Student: What is the target?

Tutor: Porphobilinogen deaminase from bacteria, an enzyme of tetrapyrrole synthesis. This sequence may be just one domain of it.

Student: Here is the target: MLSPLNHKLTEMAVRAERAFLRRLEGGCQVPIAAHASFHEGGLTLAGMVAELDGRNVVRGEVLGSGEEAEELGVRLAEELLARGADNILRNIYGK
And the starting 66-residue minibinder: SGPAILRKPARLVRRFIPEIERRLGPSVLGEINGDIDFSVEVADDDEFDRAFLDYVRLVNELNAQQ

Modelled complex:
């Protein structure tokens, strides 16, 4: 059973995950996943992007405050783009 | 722990959702802002990584049946 505090933490976690997915998405033809969770150090967001054949997987993780949830999502997405996710997405959309 | 969101690739059709749920666990549709996503409960980052890789493998298998 969730407490009112757990609902607020869940909202921040989902907000971070959604911002990450939204930033990477351009019609979403490839597997993308996100998982956020609260720890004593704050909000951790993990994200992954893979080609359909599974040969290329780009994974990353960021830590921050729940108050920065959307910024964390965008930051992680841009980090993954810089580390090769742009190539994965470009093969589908011709960016 | 908590839910992890898996973005559905455009080539997955609704008929494969039961197979996805069977392999990866329950999923929730309908909380998605204009996109079709589903979520699975994961206990930690290792389980998250495994769930995603299983999902990618499943997508590849389903695509190969076409």
């Amino acid at each position: 059973m969730l407490s009112p505090l757990n609902h607020k933490l869940t909202e921040m976690a989902v907000r971070a995950e959604r911002a990450f997915l939204r930033r990477l998405e351009g019609g979403c033809q490839v597997p993308i996943a996100a998982h956020a969770s609260f720890h004593e150090g704050g909000l951790t967001l993990a994200g992954m992007v893979a080609e359909l054949d599974g040969r290329n997987v780009v994974r990353g993780e960021v830590l921050g405050s729940g108050e920065e949830a959307e910024e964390l999502g965008v930051r992680l997405a841009e980090e993954l783009l810089a580390r090769g996710a742009d190539n994965i997405l470009r093969n589908i959309y011709g960016k | 722990s908590g839910p992890a969101i898996l973005r559905k690739p455009a080539r997955l059709v609704r008929r494969f959702i039961p197979e996805i749920e069977r392999r990866l666990g329950p999923s929730v549709l309908g909380e998605i802002n204009g996109d079709i996503d589903f979520s699975v409960e994961v206990a930690d980052d290792d389980e998250f990584d495994r769930a995603f890789l299983d999902y990618v493998r499943l997508v590849n298998e389903l695509n190969a049946q076409q």
Where does it sit?

Tutor: Its first strand pairs with the target strand running from I32 to H35, beside a target helix carrying E17, L21 and E25. The binder's second helix lies across the target's sheet and the loops around P31 and L52. All structures and binding effects here come from computation, not measurement.

Student: Are the binder mutations K8Y, F48I and F52W together predicted to strengthen or weaken binding?

Tutor: To weaken it greatly. In the baseline, binder F48 rests on target A33, A34, H35, A46 and M48, and binder F52 covers the neighboring patch around P31 and A50. K8 only grazes target C28. The variant has no reliable pose. Shrinking one ring while enlarging the other may spoil the fit, so we keep the starting design.

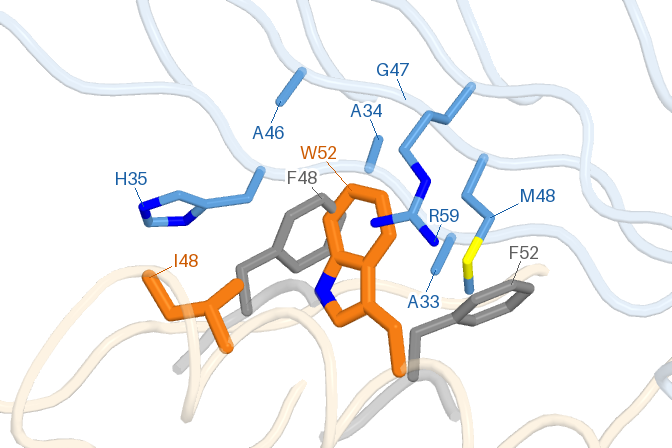
F52W and F48I near target A33, H35, A46 and M48, with old side chains gray, new ones orange and target residues blue. The close-ups each come from a single predicted structure, whose polar contacts are dashed; the text goes by what most predictions agree on, which may be fewer bonds.

Student: Is I5L with K8E, P9K and D45S a neutral change?

Tutor: No, it is predicted to be very detrimental. Binder I5 packs against target E17 and L21 and pairs its backbone with A34, while binder P9 touches target L52. Leucine suits strands less well than isoleucine, which might matter, but no dependable pose remains to tell the four mutations apart.

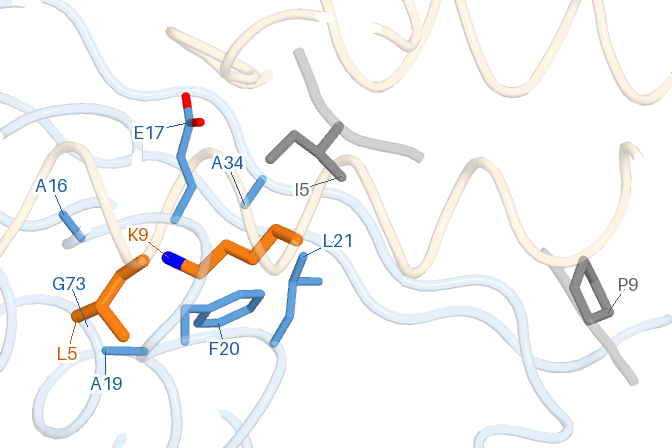
I5L and P9K laid onto the earlier pose, near target E17, L21 and A34.

Student: Do P3E and F52A leave binding unchanged?

Tutor: No, predicted binding drops sharply, again without a trustworthy pose. Binder P3 has a backbone hydrogen bond to target H35, and F52 covers target P31, I32, A33, M48, V49 and A50. Alanine cannot fill that largely nonpolar space, a plausible cause, though P3E may contribute.

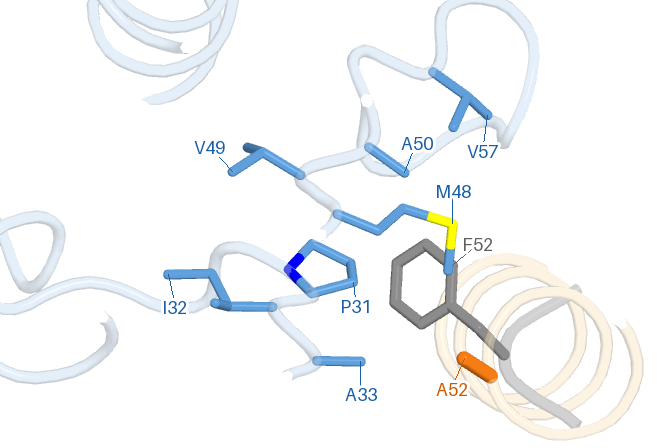
F52A against target P31, I32, A33, M48 and A50.

Student: How would you classify P3F with D45Q and D49E?

Tutor: As strongly affinity-enhancing in the prediction. Binder D45 sits near target E61, two negative charges together; neutral Q45 removes that pairing and packs on target A46. The longer E49 keeps the salt bridge to target R59 and reaches M48, while F3 keeps the bond to H35. Charge relief and added packing may both help. All three mutations enter the baseline.

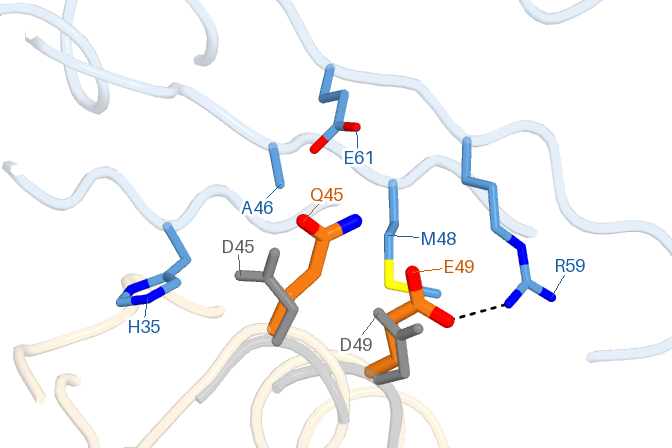
D49E and D45Q near target A46, M48, R59 and E61.

Student: Should S39T with Q45L strengthen or weaken binding?

Tutor: It is predicted to weaken it substantially. Binder position 39 has no lasting target contact either way. L45 gives up glutamine's packing on target A46 and only brushes H35, A46 and E61. That is a small change for so large a drop, and the contacts don't settle the cause.

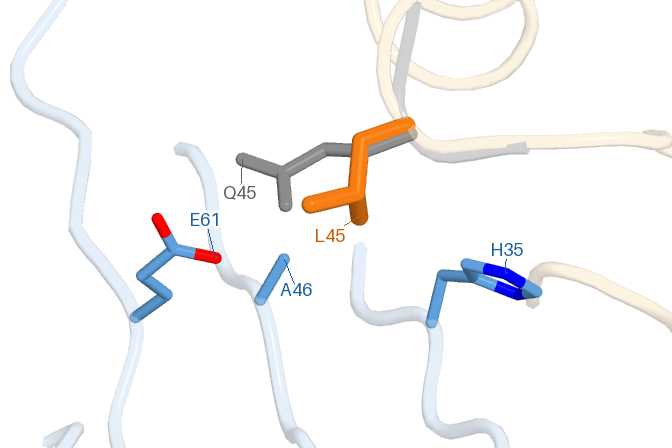
Q45L beside target H35, A46 and E61.

Student: Is A4R with L12R neutral for binding?

Tutor: No, it is computed to be highly detrimental. Binder A4 lies against target H35, whereas R4 packs on target E17 and takes over I5's backbone pairing with A34. The binder's strand seems to slip: G2 replaces F3 in bonding to H35, and I5 leaves target L21. R12 grazes target Q29 instead of L52. A new salt bridge from binder D37 to target R18 apparently cannot compensate.

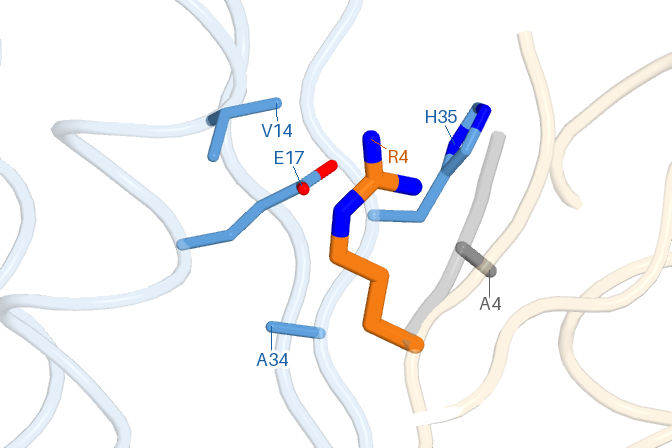
A4R near target E17, A34 and H35.

Student: Does binding stay the same with F3E, E49D and N60K?

Tutor: No, modelled binding falls a long way. Binder E3 loses the bond to target H35. The shorter D49 still pairs with target R59 but misses M48, and K60 trades a hydrogen bond to target L52's backbone for packing on D53. The pose shifts too, with binder I5 leaving target L21 and A34, and binder R11 pairing with target I32. The displaced strand may be the main cost.

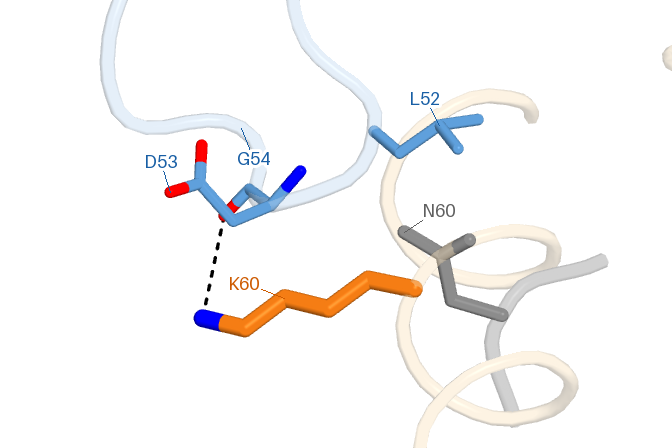
N60K near target L52, D53 and G54.

Student: Is F3N with R7Y and P9H affinity-enhancing, affinity-reducing or neutral?

Tutor: Markedly affinity-reducing, by prediction. Binder N3 still bonds to target H35, and H9, like P9, touches target Q29. Y7 keeps the pairing with target I32 but loses arginine's packing on L21, perhaps because a rigid ring cannot follow a flexible chain's path. Binder A4 and Q45 also lose their packing, so the blame may be shared.

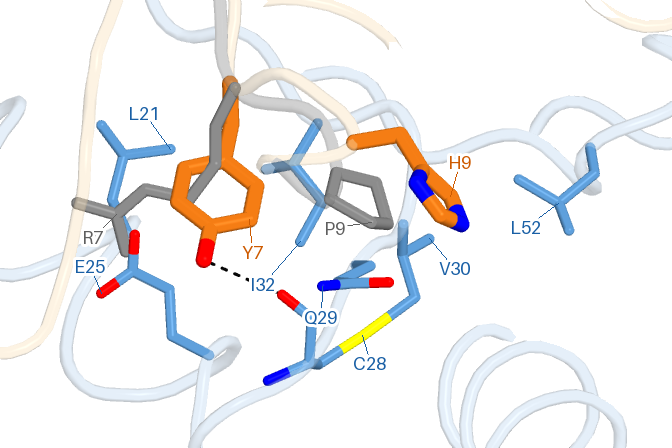
R7Y and P9H near target L21, Q29 and I32.

Student: Which way do F3P and Q45E move predicted binding?

Tutor: They weaken it considerably. Binder P3 retains the backbone bond to target H35, but E45 loses the packing on target A46 and puts a negative charge back beside E61. Repulsion there would fit the starting design's D45 too, although the proline's effect isn't separated out.

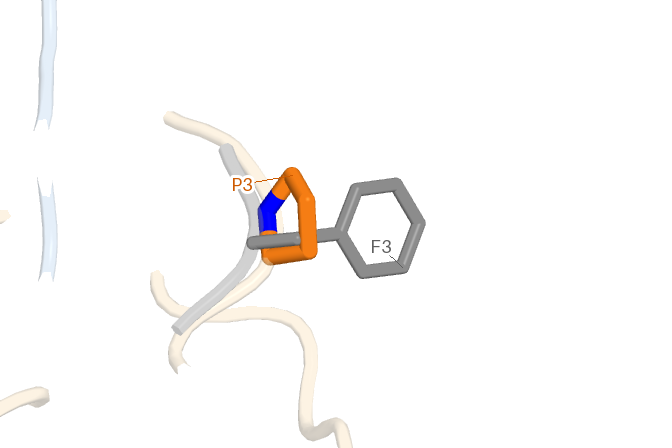
F3P, with no target residue close enough to draw.

Student: Is F3Y with R7W and V42H a neutral change?

Tutor: No, it is expected to harm binding badly. The pose moves. Binder W7 abandons target L21 and I32 for Q29, V30, P31 and L52, and Y3 leaves target H35 for E17. H42 loses valine's contact with H35, and binder I5 unpairs from target A34. The tryptophan's new contacts seem a poor exchange for the strand pairing.

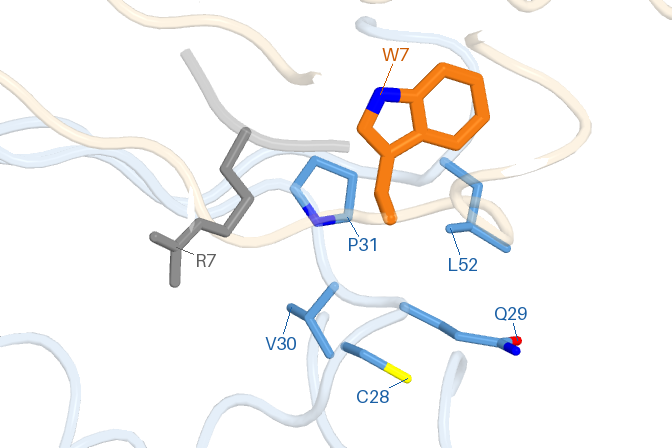
R7W near target Q29, V30, P31 and L52, with the old binder laid onto the new pose.

Student: Do K8Q and D35N leave binding where it is?

Tutor: No, predicted binding goes up. Binder Q8 packs on target P31 as lysine does, N35 lightly touches target C28 and Q29, and binder P9 gains contact with target L52. These small differences explain little. In the starting design binder D35 lies near target E25, so removing its charge might help. Both mutations join the baseline.

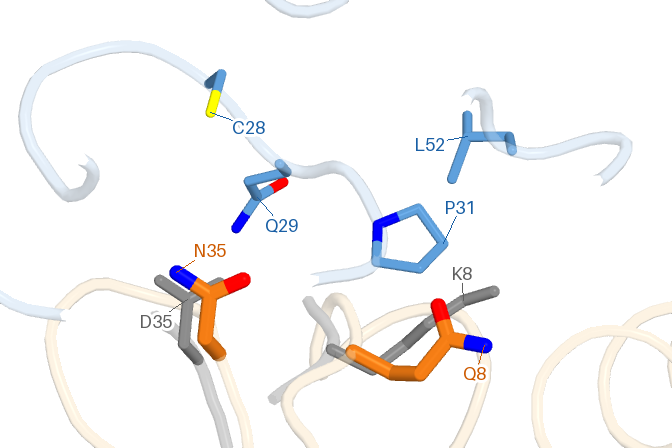
D35N and K8Q near target C28, Q29 and P31.

Student: How do you classify Q45L with E47D, Y55M and N60A?

Tutor: As affinity-enhancing in the model, and all four carry forward. Binder L45 packs against target E61, replacing glutamine's hydrogen bond to it and its contact with A46. Positions 47 and 55 have no persistent target contact, and A60 gives up the bond to target L52. Binder L12 now packs on that leucine, while Q8 leaves target P31 and P9 leaves L52. No single mutation earns the credit. Q45L also appears in the much poorer design with S39T, so its value may depend on its surroundings.

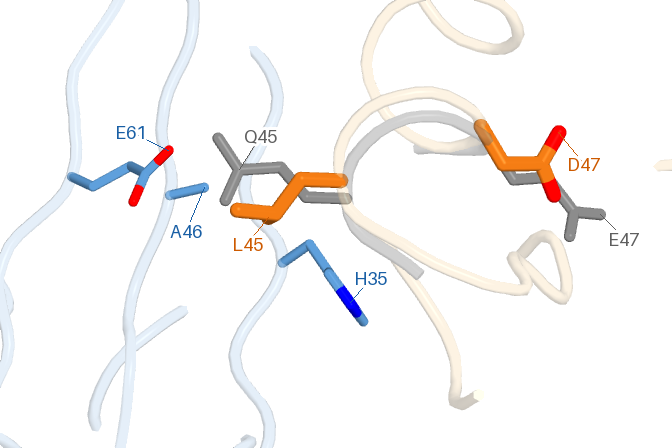
Q45L and E47D near target H35, A46 and E61.

Student: Are F52L and V56L predicted to tighten or loosen binding?

Tutor: To loosen it. Binder L52 keeps target A33 and M48 but loses the ring's contacts with P31, I32 and A50, and binder L53 comes off target M48. L56 touches target P31 just as valine does. The likeliest reading is that leucine underfills phenylalanine's space.

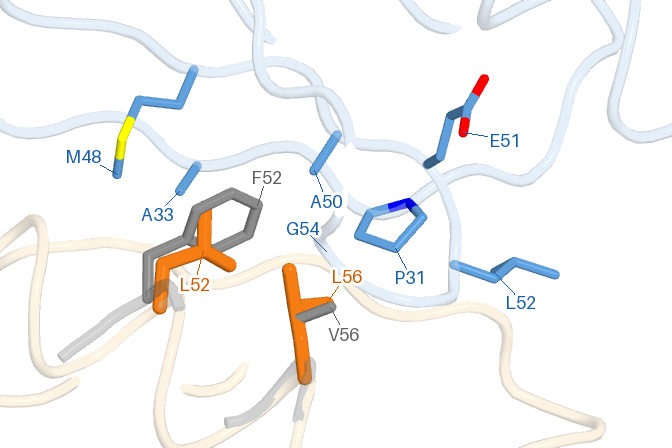
F52L and V56L near target P31, A33, M48 and A50.

Student: Is F3A with R7L, R11I and D37N neutral?

Tutor: No, the predicted loss is large. Binder L7 loses the packing on target L21 and the pairing with I32. I11 cannot make arginine's hydrogen bond to target Q29, and uncharged N37 forfeits the salt bridge to target R18. The strand appears to slip again, with binder G2 bonding to target H35, A3 packing on it, and A4 pairing with target A34. Removing R7's positive charge from beside R18 doesn't rescue the design.

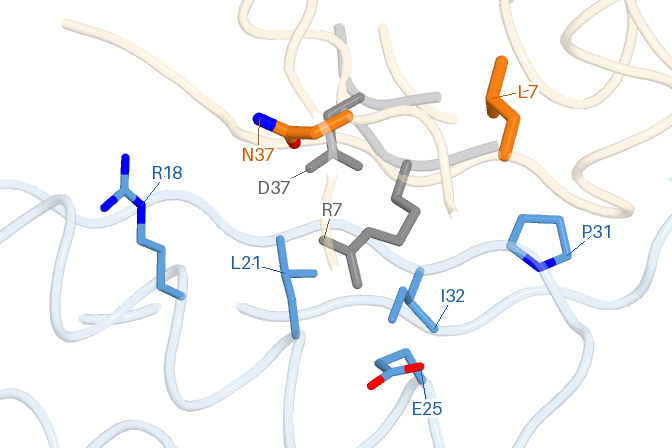
R7L and D37N near target R18, L21, E25 and I32.

Student: Do F16H, I32T and S39T in the binder leave binding unchanged?

Tutor: Yes, predicted binding is about the same. None of these positions holds a steady target contact before or after, which may be why. Binder Q8 regains target P31 without clear benefit, and the baseline stays.

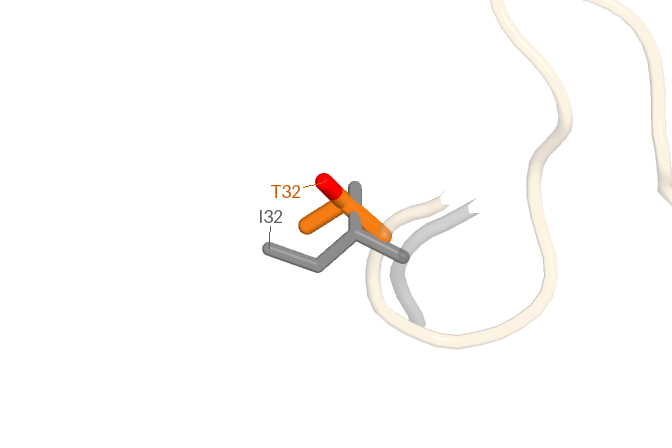
Binder mutation I32T, with no target residue near enough to show.

Student: And how would you classify F16H and I32T alone?

Tutor: As roughly neutral in the prediction. Binder H16 makes no lasting contact, T32 just grazes target E25, and Q8 again meets target P31. Comparing these two designs suggests that S39T matters little on this baseline. Neither is adopted.

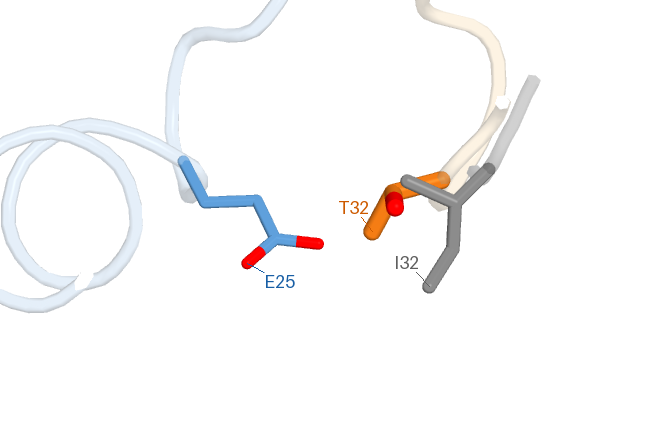
Binder mutation I32T near target E25.

Student: Which design is best overall?

Tutor: The one carrying P3F, K8Q, D35N, D45L, E47D, D49E, Y55M and N60A. It has a confidently modelled interface and is predicted to bind far better than the start.
Its sequence is: SGFAILRQPARLVRRFIPEIERRLGPSVLGEINGNIDFSVEVADLDDFERAFLDMVRLVAELNAQQ

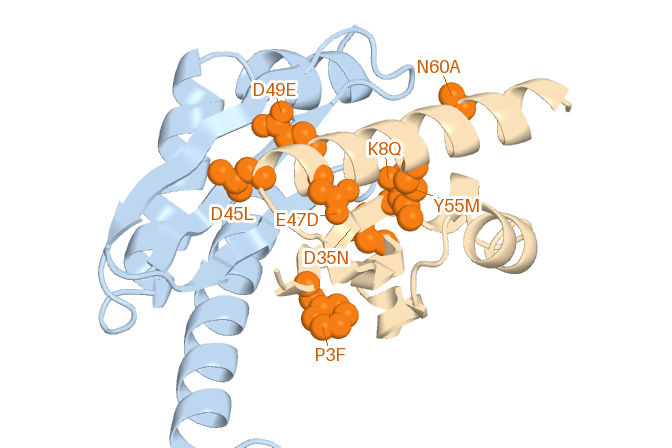
The final complex, with the target pale blue, the binder pale orange and side chains that differ from the start as orange spheres.

Student: So what does this target want from a binder?

Tutor: The predictions favor a strand held in register, with backbone bonds from binder positions 3, 5 and 7 to target H35, A34 and I32. The best designs have F3, a small A4, and I5 and R7 packed on target L21. On the helix, they keep phenylalanines at binder positions 48 and 52 over the patch around target A33 and M48.

Around that core, the predictions favor an uncharged binder residue 45 near target E61, and E49 reaching both target R59 and M48. The best design also pairs binder D37 with target R18, and binder R11 with target Q29.

They disfavor an acid at binder position 45, resizing the two helix phenylalanines, replacing R7 with a ring or leucine, and changes that shift the strand. Since the mutations come in groups, these preferences are inferences rather than isolated effects.